Side-chain edits to a minibinder against an ArsR/SmtB family transcription factor

The target is a Patescibacteria bacterium transcription factor of the ArsR/SmtB metalloregulator family, possibly represented here by a single domain. Its site spans helices, strands and adjoining loops.

Target sequence: MNDVQKLERQLKAMANERRLLIIKELKKKSNMSVSELADALGTSIFPMSQHLRILRAAEIVIYKRRGRHVTYRLLLPQQQPIKQIIAQL

Starting binder, a helical protein of 82 residues: SKKTRKELRKLFKKQFSDFLMAEYLDDEEAFEKAFKDEKKLQEVFEELQEEFLEEVENVDDDEEIDELIEEKFELFKEKIKQ

Co-folded model of the target and the binder:
């Protein structure tokens, strides 16, 4: 995947209110599980899992697996323009 | 340790979510197949959660509670295939 294709994927992933709120939440508290993020945003675990899959495929978030536990955090550092978009949230 | 129904509901959701992510996280094809109908997934989850809450009324052992949650996750996988 070339740099333009990656940027397109990242911009598409960020063009969604729920996914922007997820990023904003992860700025406040890193390493959140699906259930914690679902609780924070008032949604069920299944659409939350889909949002996180999209953000991960766009390389905006990354997960850490510790046994059975999976937590998400922002993938940092980011290149411009993604870095500045995240900074503004 | 004796947990309230509210605490058990939250524990179920948390551990179930961990099983869900562990199962599908690295298998994109399986994830897409399983998550086609989020409404059905939610309905099956809620059914199994209520069954868990009824079954755990007589259970005080944390390890047995954890095993019941895993059993419900295995049933979830079978139910969503149908």
């Amino acid at each position: 995947m070339n740099d333009v294709q990656k940027l397109e994927r990242q911009l598409k992933a960020m063009a969604n209110e729920r996914r922007l709120l997820i990023i904003k939440e992860l700025k406040k508290k890193s390493n959140m599980s699906v259930s914690e993020l679902a609780d924070a945003l008032g949604t069920s675990i299944f659409p939350m899992s889909q949002h996180l899959r999209i953000l991960r495929a766009a390389e905006i978030v990354i997960y850490k697996r510790r046994g059975r536990h999976v937590t998400y955090r922002l993938l940092l550092p980011q290149q411009q323009p993604i870095k500045q978009i995240i900074a503004q949230l | 340790s004796k947990k309230t129904r509210k605490e058990l509901r939250k524990l179920f959701k948390k551990q179930f979510s961990d099983f869900l992510m562990a199962e599908y996280l690295d298998d994109e094809e399986a994830f897409e197949k399983a998550f086609k109908d989020e409404k059905k997934l939610q309905e099956v989850f809620e059914e199994l959660q209520e069954e868990f809450l009824e079954e755990v009324e007589n259970v005080d052992d944390d390890e047995e509670i954890d095993e019941l949650i895993e059993e419900k996750f295995e049933l979830f996988k079978e139910k969503i295939k149908q």

The target's helices present Ile45, Phe46, Gln50 and Arg53, while its strands and a loop present Tyr63, Arg65, Arg68, His69 and Val70. Nothing here is measured in a laboratory: structures are predicted, and each effect is judged by computation. Edited residues always belong to the binder, and their contact partners to the target. Each variant is made from the running best, initially the starting design.

1. The first variant changes glutamate 38 to valine and leucine 41 to valine, in helix 3. Both original residues lie against Phe46, and Glu38 also meets Pro47. The predicted effect is negative. Val41 keeps its contact, but Val38 only grazes the target, suggesting that valine lacks the reach.

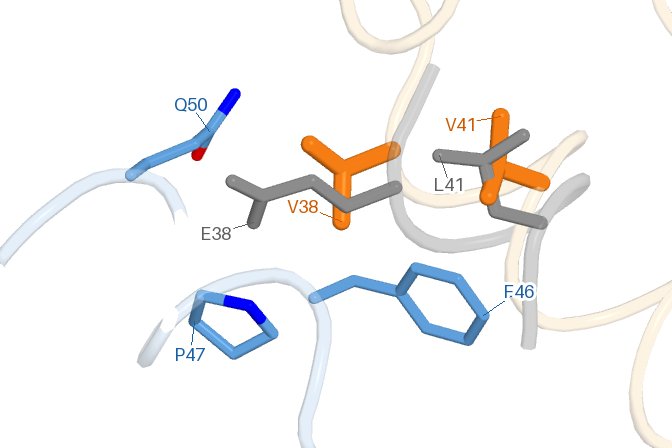
Glutamate 38 to valine and leucine 41 to valine, with old side chains gray, new ones orange, and target Phe46, Pro47 and Gln50 blue. Each close-up shows one of several predicted models, with close polar atoms joined by dashes; only those that persist from model to model count as bonds in the text.

2. Aspartate 18 to serine is paired with aspartate 26 to methionine. Asp18 hydrogen-bonds to His69, while Asp26 bonds to Tyr63 and forms a salt bridge with Arg65. This is a poorer predicted binder. Both replacements make only glancing contact, so the lost polar interactions probably matter.

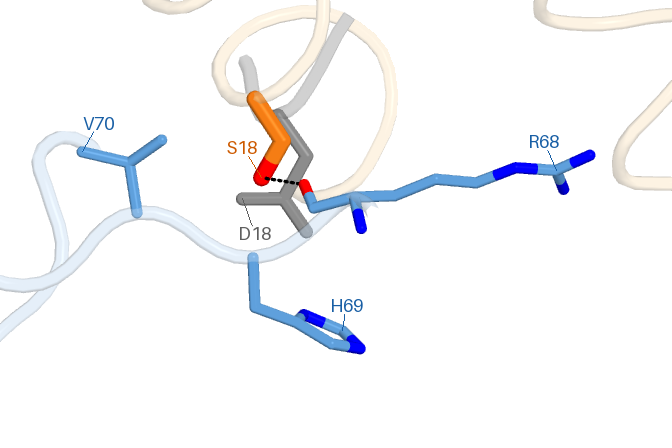
Aspartate 18 to serine, beside target Arg68, His69 and Val70.

3. The edits are phenylalanine 19 to glutamate, glutamate 28 to serine and phenylalanine 35 to glutamine. Phe19 meets Arg68, Glu28 pairs with Arg53, and Phe35 covers Phe46, Ser49 and Gln50. The predicted effect is negative. Glu19 gains a salt bridge to Arg68 and Gln35 bonds to the Phe46 backbone, perhaps too little to offset losing the aromatic rings and the Arg53 pairing.

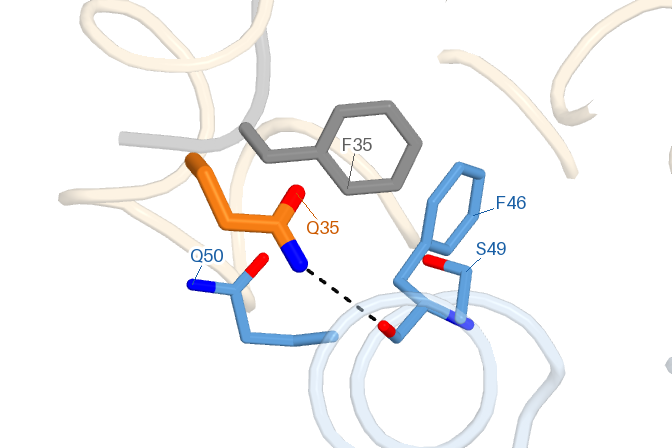
Phenylalanine 35 to glutamine, beside target Phe46, Ser49 and Gln50.

4. This variant combines leucine 25 to glutamine, glutamate 38 to methionine and glutamine 42 to leucine. Leu25 rests on Tyr63 and Val70, Glu38 on Phe46 and Pro47, and Gln42 brushes Ser44 and Phe46. It is a far poorer predicted binder. Its placement is uncertain, so contacts cannot explain the result.

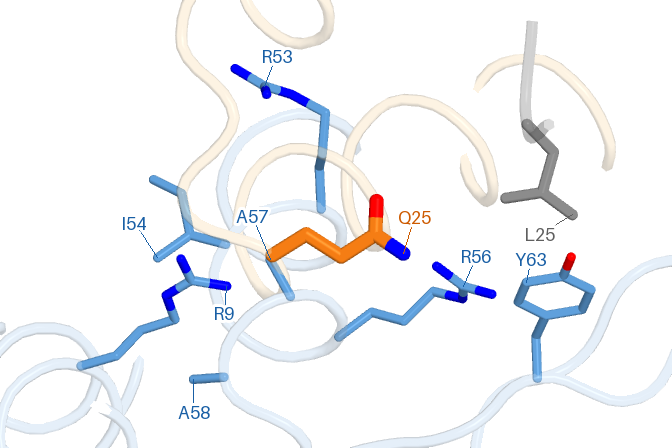
Leucine 25 to glutamine, overlaid on the earlier pose near target Arg53, Arg56 and Tyr63.

5. Lysine 13 to leucine accompanies leucine 41 to alanine. Lys13 pairs with Asp39 and lies along Ile45, while Leu41 touches Phe46. The predicted effect is negative. Leu13 meets Ser35 and Ile45, and Ala41 still reaches Phe46; the missing salt bridge or the smaller side chain at 41 may be responsible.

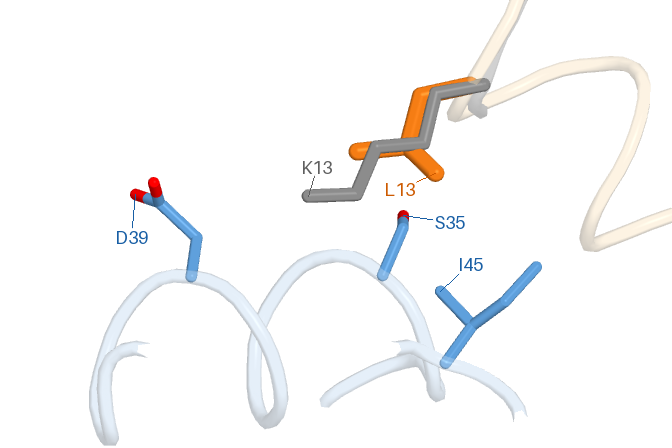
Lysine 13 to leucine, with target Ser35, Asp39 and Ile45.

6. Leucine 25 to phenylalanine and phenylalanine 31 to aspartate come together. Leu25 contacts Tyr63 and Val70, and Phe31 spans Ser49, Gln50 and Arg53. The result is a poorer predicted binder. Phe25 exchanges Val70 for Arg56 and Tyr72, and Asp31 pairs with Arg53. Binder Glu28 loses that arginine and Asp26 switches from Arg65 to Arg56, so the new salt bridges seem merely to displace old ones.

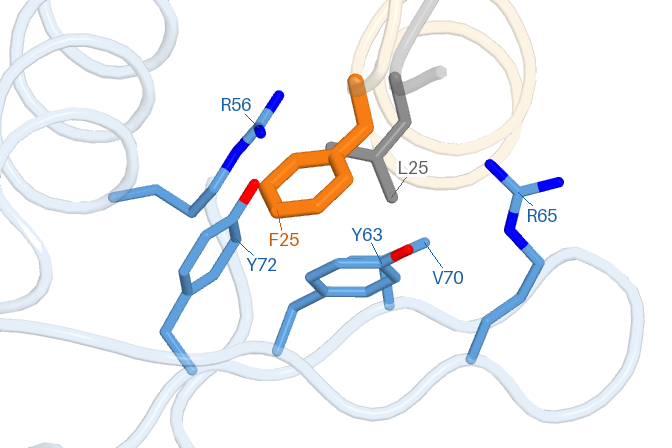
Leucine 25 to phenylalanine, among target Arg56, Tyr63, Val70 and Tyr72.

7. Phenylalanine 35 to methionine and glutamate 38 to aspartate alter residues that both touch Phe46. The predicted effect is strongly negative. No reliable arrangement of the complex emerges, leaving disturbed packing around target Phe46 as a conjecture.

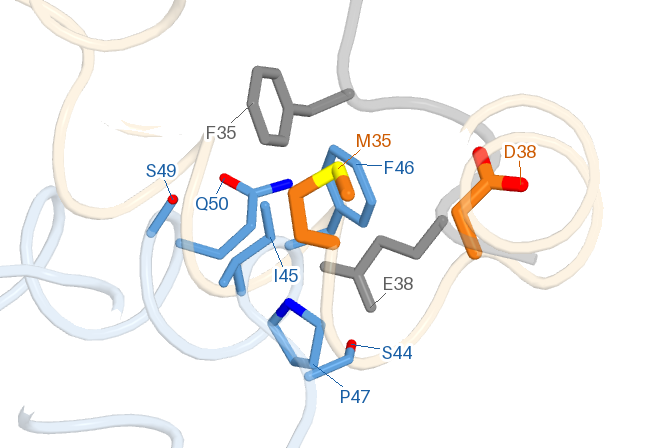
Phenylalanine 35 to methionine and glutamate 38 to aspartate, overlaid on the earlier pose near target Phe46, Pro47 and Gln50.

8. In helix 1, phenylalanine 16 to alanine joins leucine 20 to methionine. Phe16 skims Ile45 and Phe46, and Leu20 sits against Phe46. The variant is a poorer predicted binder. Met20 retains Phe46, Ala16 has no lasting contact, and binder Phe35 loses packing against Ser49 and Gln50. Phe16 may support the interface indirectly.

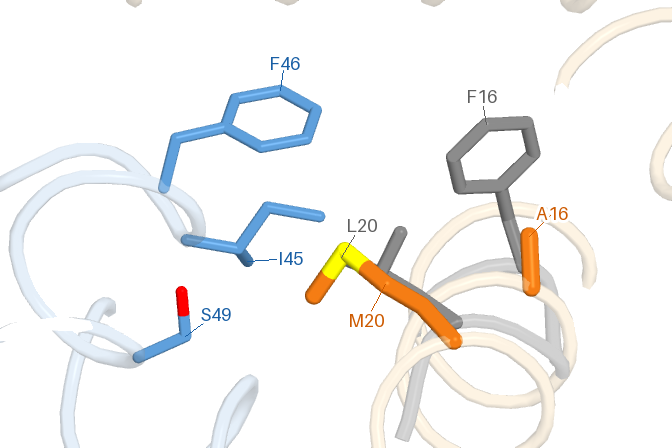
Leucine 20 to methionine and phenylalanine 16 to alanine, near target Ile45, Phe46 and Ser49.

9. Leucine 20 to phenylalanine is paired with glutamate 28 to aspartate. Leu20 touches Phe46, and Glu28 forms a salt bridge with Arg53. This is a better predicted binder and becomes the running best, carrying both edits forward. Phe20 meets Phe46, Asp28 preserves the bridge, and binder Met21 gains Ser49. Aromatic packing is a plausible reason, although neither edit is isolated.

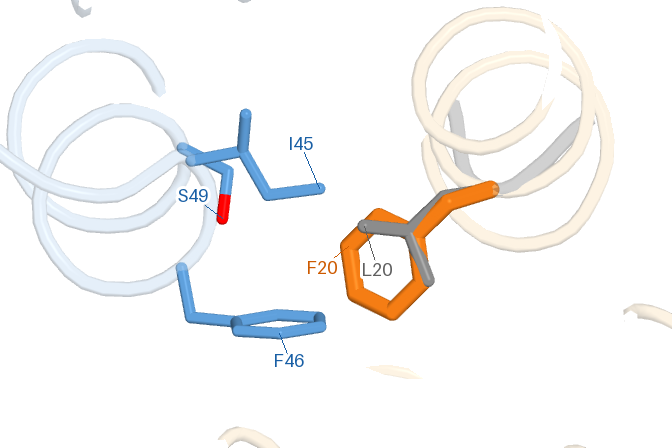
Leucine 20 to phenylalanine, near target Ile45, Phe46 and Ser49.

10. The edits are glutamine 15 to tryptophan, methionine 21 to phenylalanine and phenylalanine 45 to valine. Gln15 has no stable partner, Met21 nestles among Val34, Ser49, Val70 and Tyr72, and Phe45 touches Phe46. The predicted effect is strongly negative. The binder cannot be placed reliably; a rigid ring fitting poorly where flexible methionine sat is one possible cause.

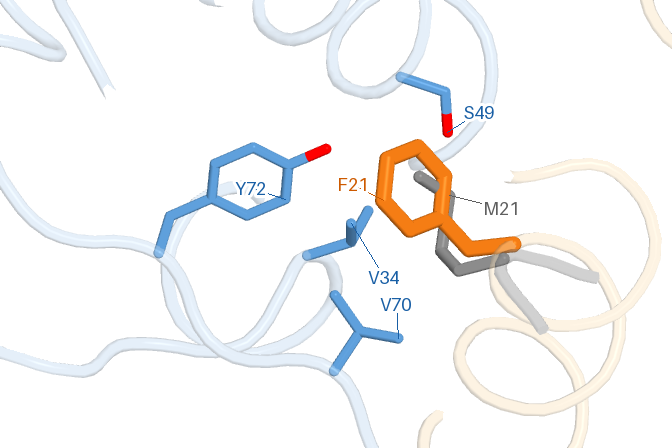
Methionine 21 to phenylalanine, among target Val34, Ser49, Val70 and Tyr72.

11. Phenylalanine 20 to leucine reverts a contact with Phe46, while methionine 21 to arginine changes the residue between target Val34 and Val70. The variant is a far poorer predicted binder, with no dependable placement. Since the starting design accommodates Leu20, a charge in largely nonpolar surroundings is the likelier problem.

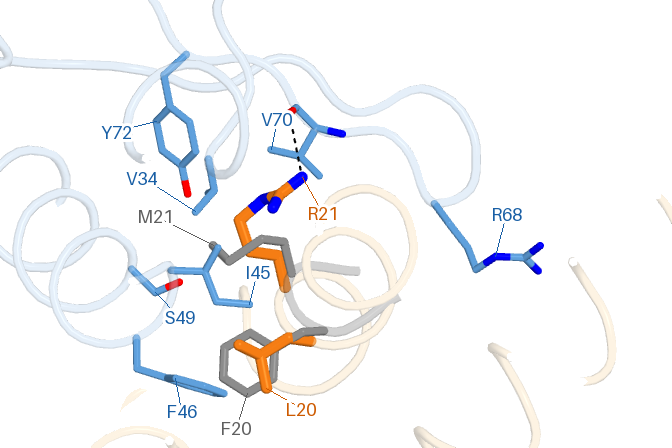
Methionine 21 to arginine and phenylalanine 20 to leucine, with target Val34, Phe46, Val70 and Tyr72.

12. This variant combines leucine 25 to glutamine, aspartate 26 to leucine and aspartate 28 to asparagine. Leu25 rests on Tyr63 and Val70, and the aspartates pair with Arg65 and Arg53, respectively. The predicted effect is negative. Gln25 hydrogen-bonds to Tyr72, Leu26 meets Tyr63, and Asn28 bonds to Arg53, but these neutral contacts probably cannot replace the salt bridges.

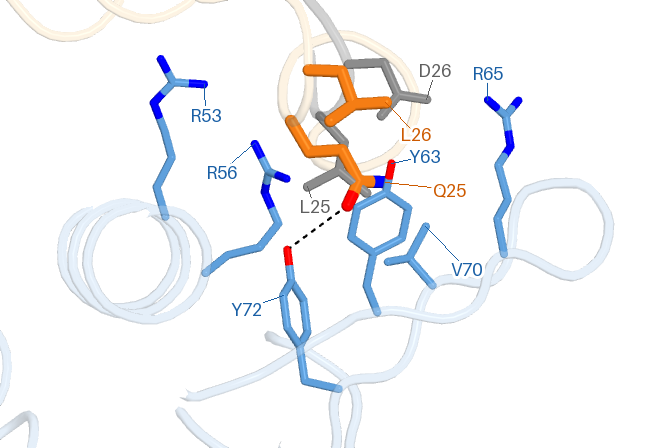
Leucine 25 to glutamine and aspartate 26 to leucine, near target Arg53, Tyr63, Arg65 and Tyr72.

13. Phenylalanine 16 to valine accompanies glutamate 38 to aspartate. Phe16 lightly brushes Ile45 and Phe46, and Glu38 now rests on Pro47. The predicted effect is strongly negative, and the geometry is too uncertain to interpret. Asp38, shared with variant 7, is a suspect.

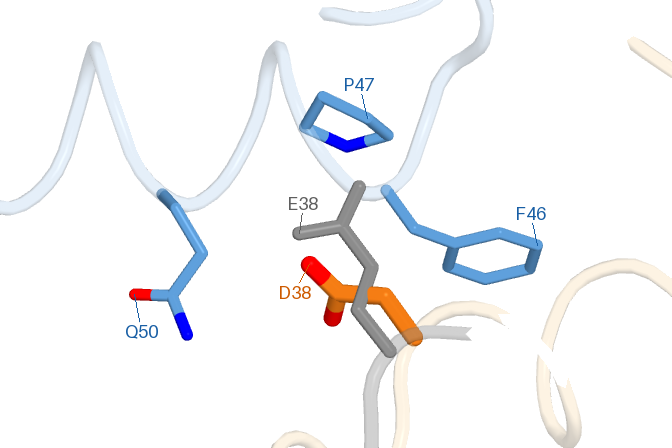
Glutamate 38 to aspartate, beside target Phe46, Pro47 and Gln50.

14. Aspartate 28 to serine and leucine 41 to glutamate alter partners of Arg53 and Phe46, respectively. The result is a poorer predicted binder. Ser28 makes no persistent contact, while Glu41 still lies against Phe46. Losing a salt bridge and putting charge beside a nonpolar ring could both contribute.

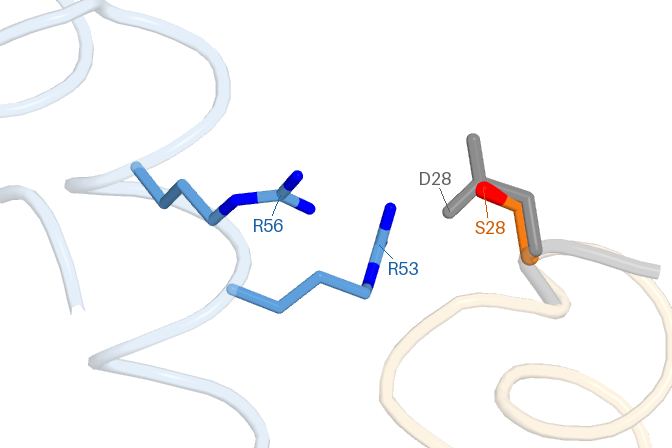
Aspartate 28 to serine, with target Arg53 and Arg56.

15. The edits are phenylalanine 20 to tyrosine, glutamate 38 to aspartate and glutamine 42 to tryptophan. Phe20 and Gln42 touch Phe46, Gln42 also bonds to Ser44, and Glu38 meets Pro47. This is a far poorer predicted binder, without a trustworthy placement. Its recurrence suggests that Asp38 is unfavorable, though it is never tested alone.

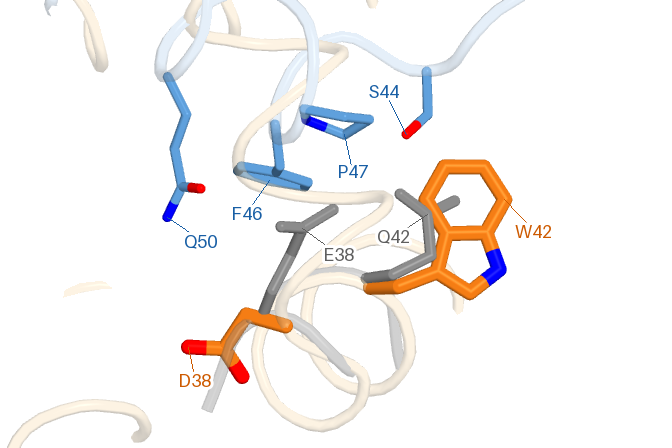
Glutamate 38 to aspartate and glutamine 42 to tryptophan, overlaid on the earlier pose near target Ser44, Phe46 and Pro47.

16. Phenylalanine 35 to tyrosine joins phenylalanine 76 to isoleucine. Both original rings contact Phe46, from helices 2 and 4. The predicted effect is strongly negative. Tyr35 keeps Phe46 and Gln50, Ile76 loses regular contact, and binder Asp26 trades Arg65 for Arg56. Thinner packing around target Phe46 or an awkwardly placed hydroxyl may explain the decline.

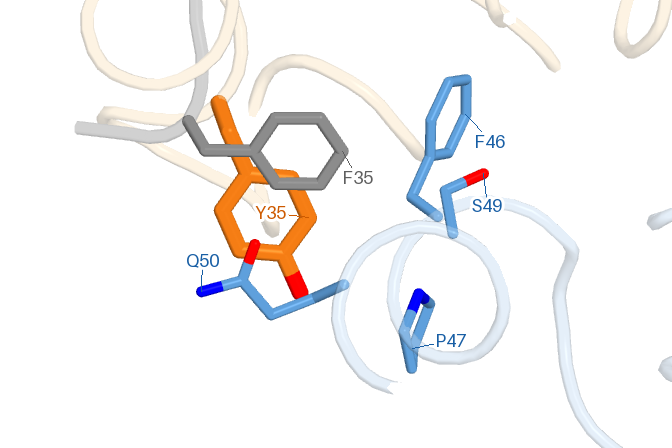
Phenylalanine 35 to tyrosine, beside target Phe46 and Gln50.

17. This variant combines leucine 25 to isoleucine, phenylalanine 45 to tyrosine and phenylalanine 52 to tryptophan. Leu25 touches Tyr63 and Val70, Phe45 meets Phe46, and Phe52 has no consistent target partner. The predicted effect is positive, and all three edits enter the running best. Ile25 keeps its packing and adds a backbone hydrogen bond to Arg56, Tyr45 retains Phe46, and Trp52 stays off the interface. The new bond may help, as might altered packing within the binder.

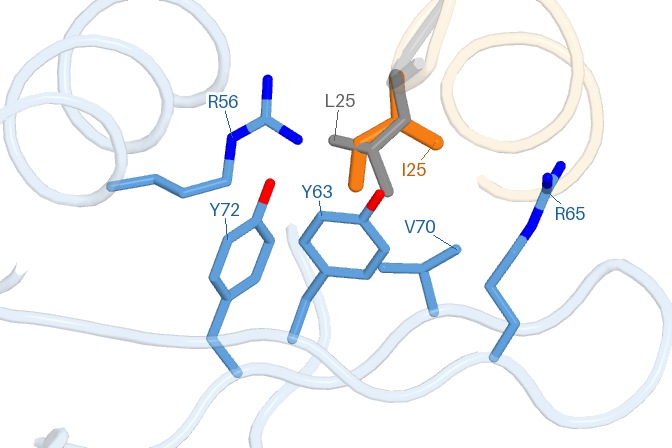
Leucine 25 to isoleucine, among target Arg56, Tyr63 and Val70.

18. Glutamine 15 to arginine accompanies isoleucine 25 to methionine. Gln15 now hydrogen-bonds to Arg68, and Ile25 engages Arg56, Tyr63 and Val70. The variant is a poorer predicted binder. Arg15 only grazes His69, while Met25 lies against Tyr63 and Tyr72. The lost hydrogen bonds, or repulsion from target Arg68, are plausible causes.

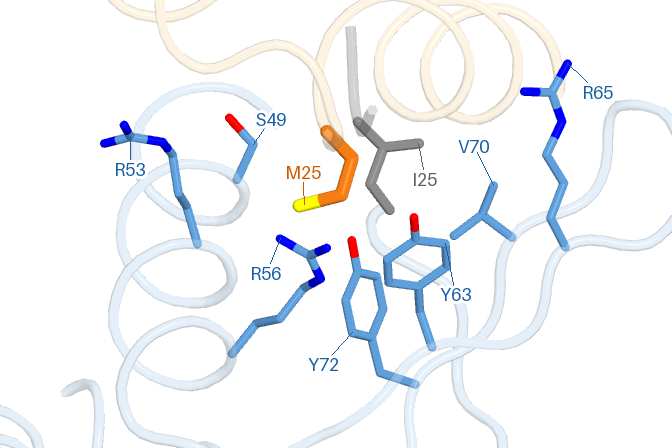
Isoleucine 25 to methionine, among target Arg56, Tyr63, Val70 and Tyr72.

The overall best is variant 17, a far better predicted binder than the starting design. It carries leucine 20 to phenylalanine, leucine 25 to isoleucine, glutamate 28 to aspartate, phenylalanine 45 to tyrosine and phenylalanine 52 to tryptophan.

Final sequence: SKKTRKELRKLFKKQFSDFFMAEYIDDDEAFEKAFKDEKKLQEVYEELQEEWLEEVENVDDDEEIDELIEEKFELFKEKIKQ

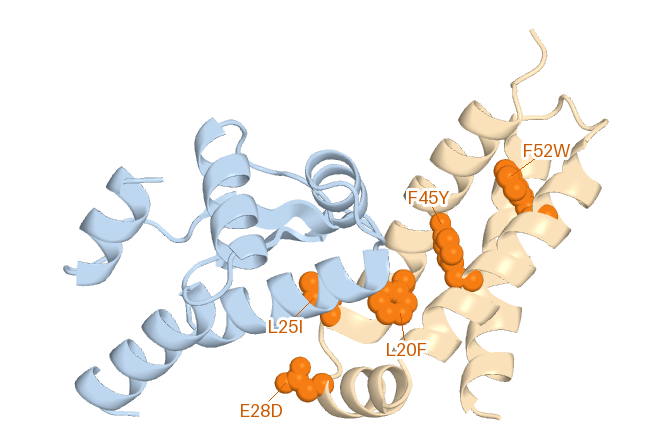
The whole final complex, with the target pale blue, the binder pale orange and side chains that differ from the start as orange spheres.

The predictions favor a binder that surrounds target Phe46 with aromatic and nonpolar side chains, here Phe20, Phe35, Leu41, Tyr45 and Phe76. Toward the target's strands, they favor flexible Met21 and a branched aliphatic residue at 25. Around this core they favor complementary charges: binder Lys13 with target Asp39, Asp26 with Arg65, and Asp28 and Glu32 with Arg53. Binder Gln15 and Asp18 add hydrogen bonds to Arg68 and His69.

Because every variant combines edits, advice on single positions remains an inference. Within that limit, the predictions argue against removing the binder's salt bridges, thinning the packing around target Phe46, placing a ring or charge at binder position 21, and replacing binder Phe16, Phe35 or Glu38, particularly shortening the last to aspartate.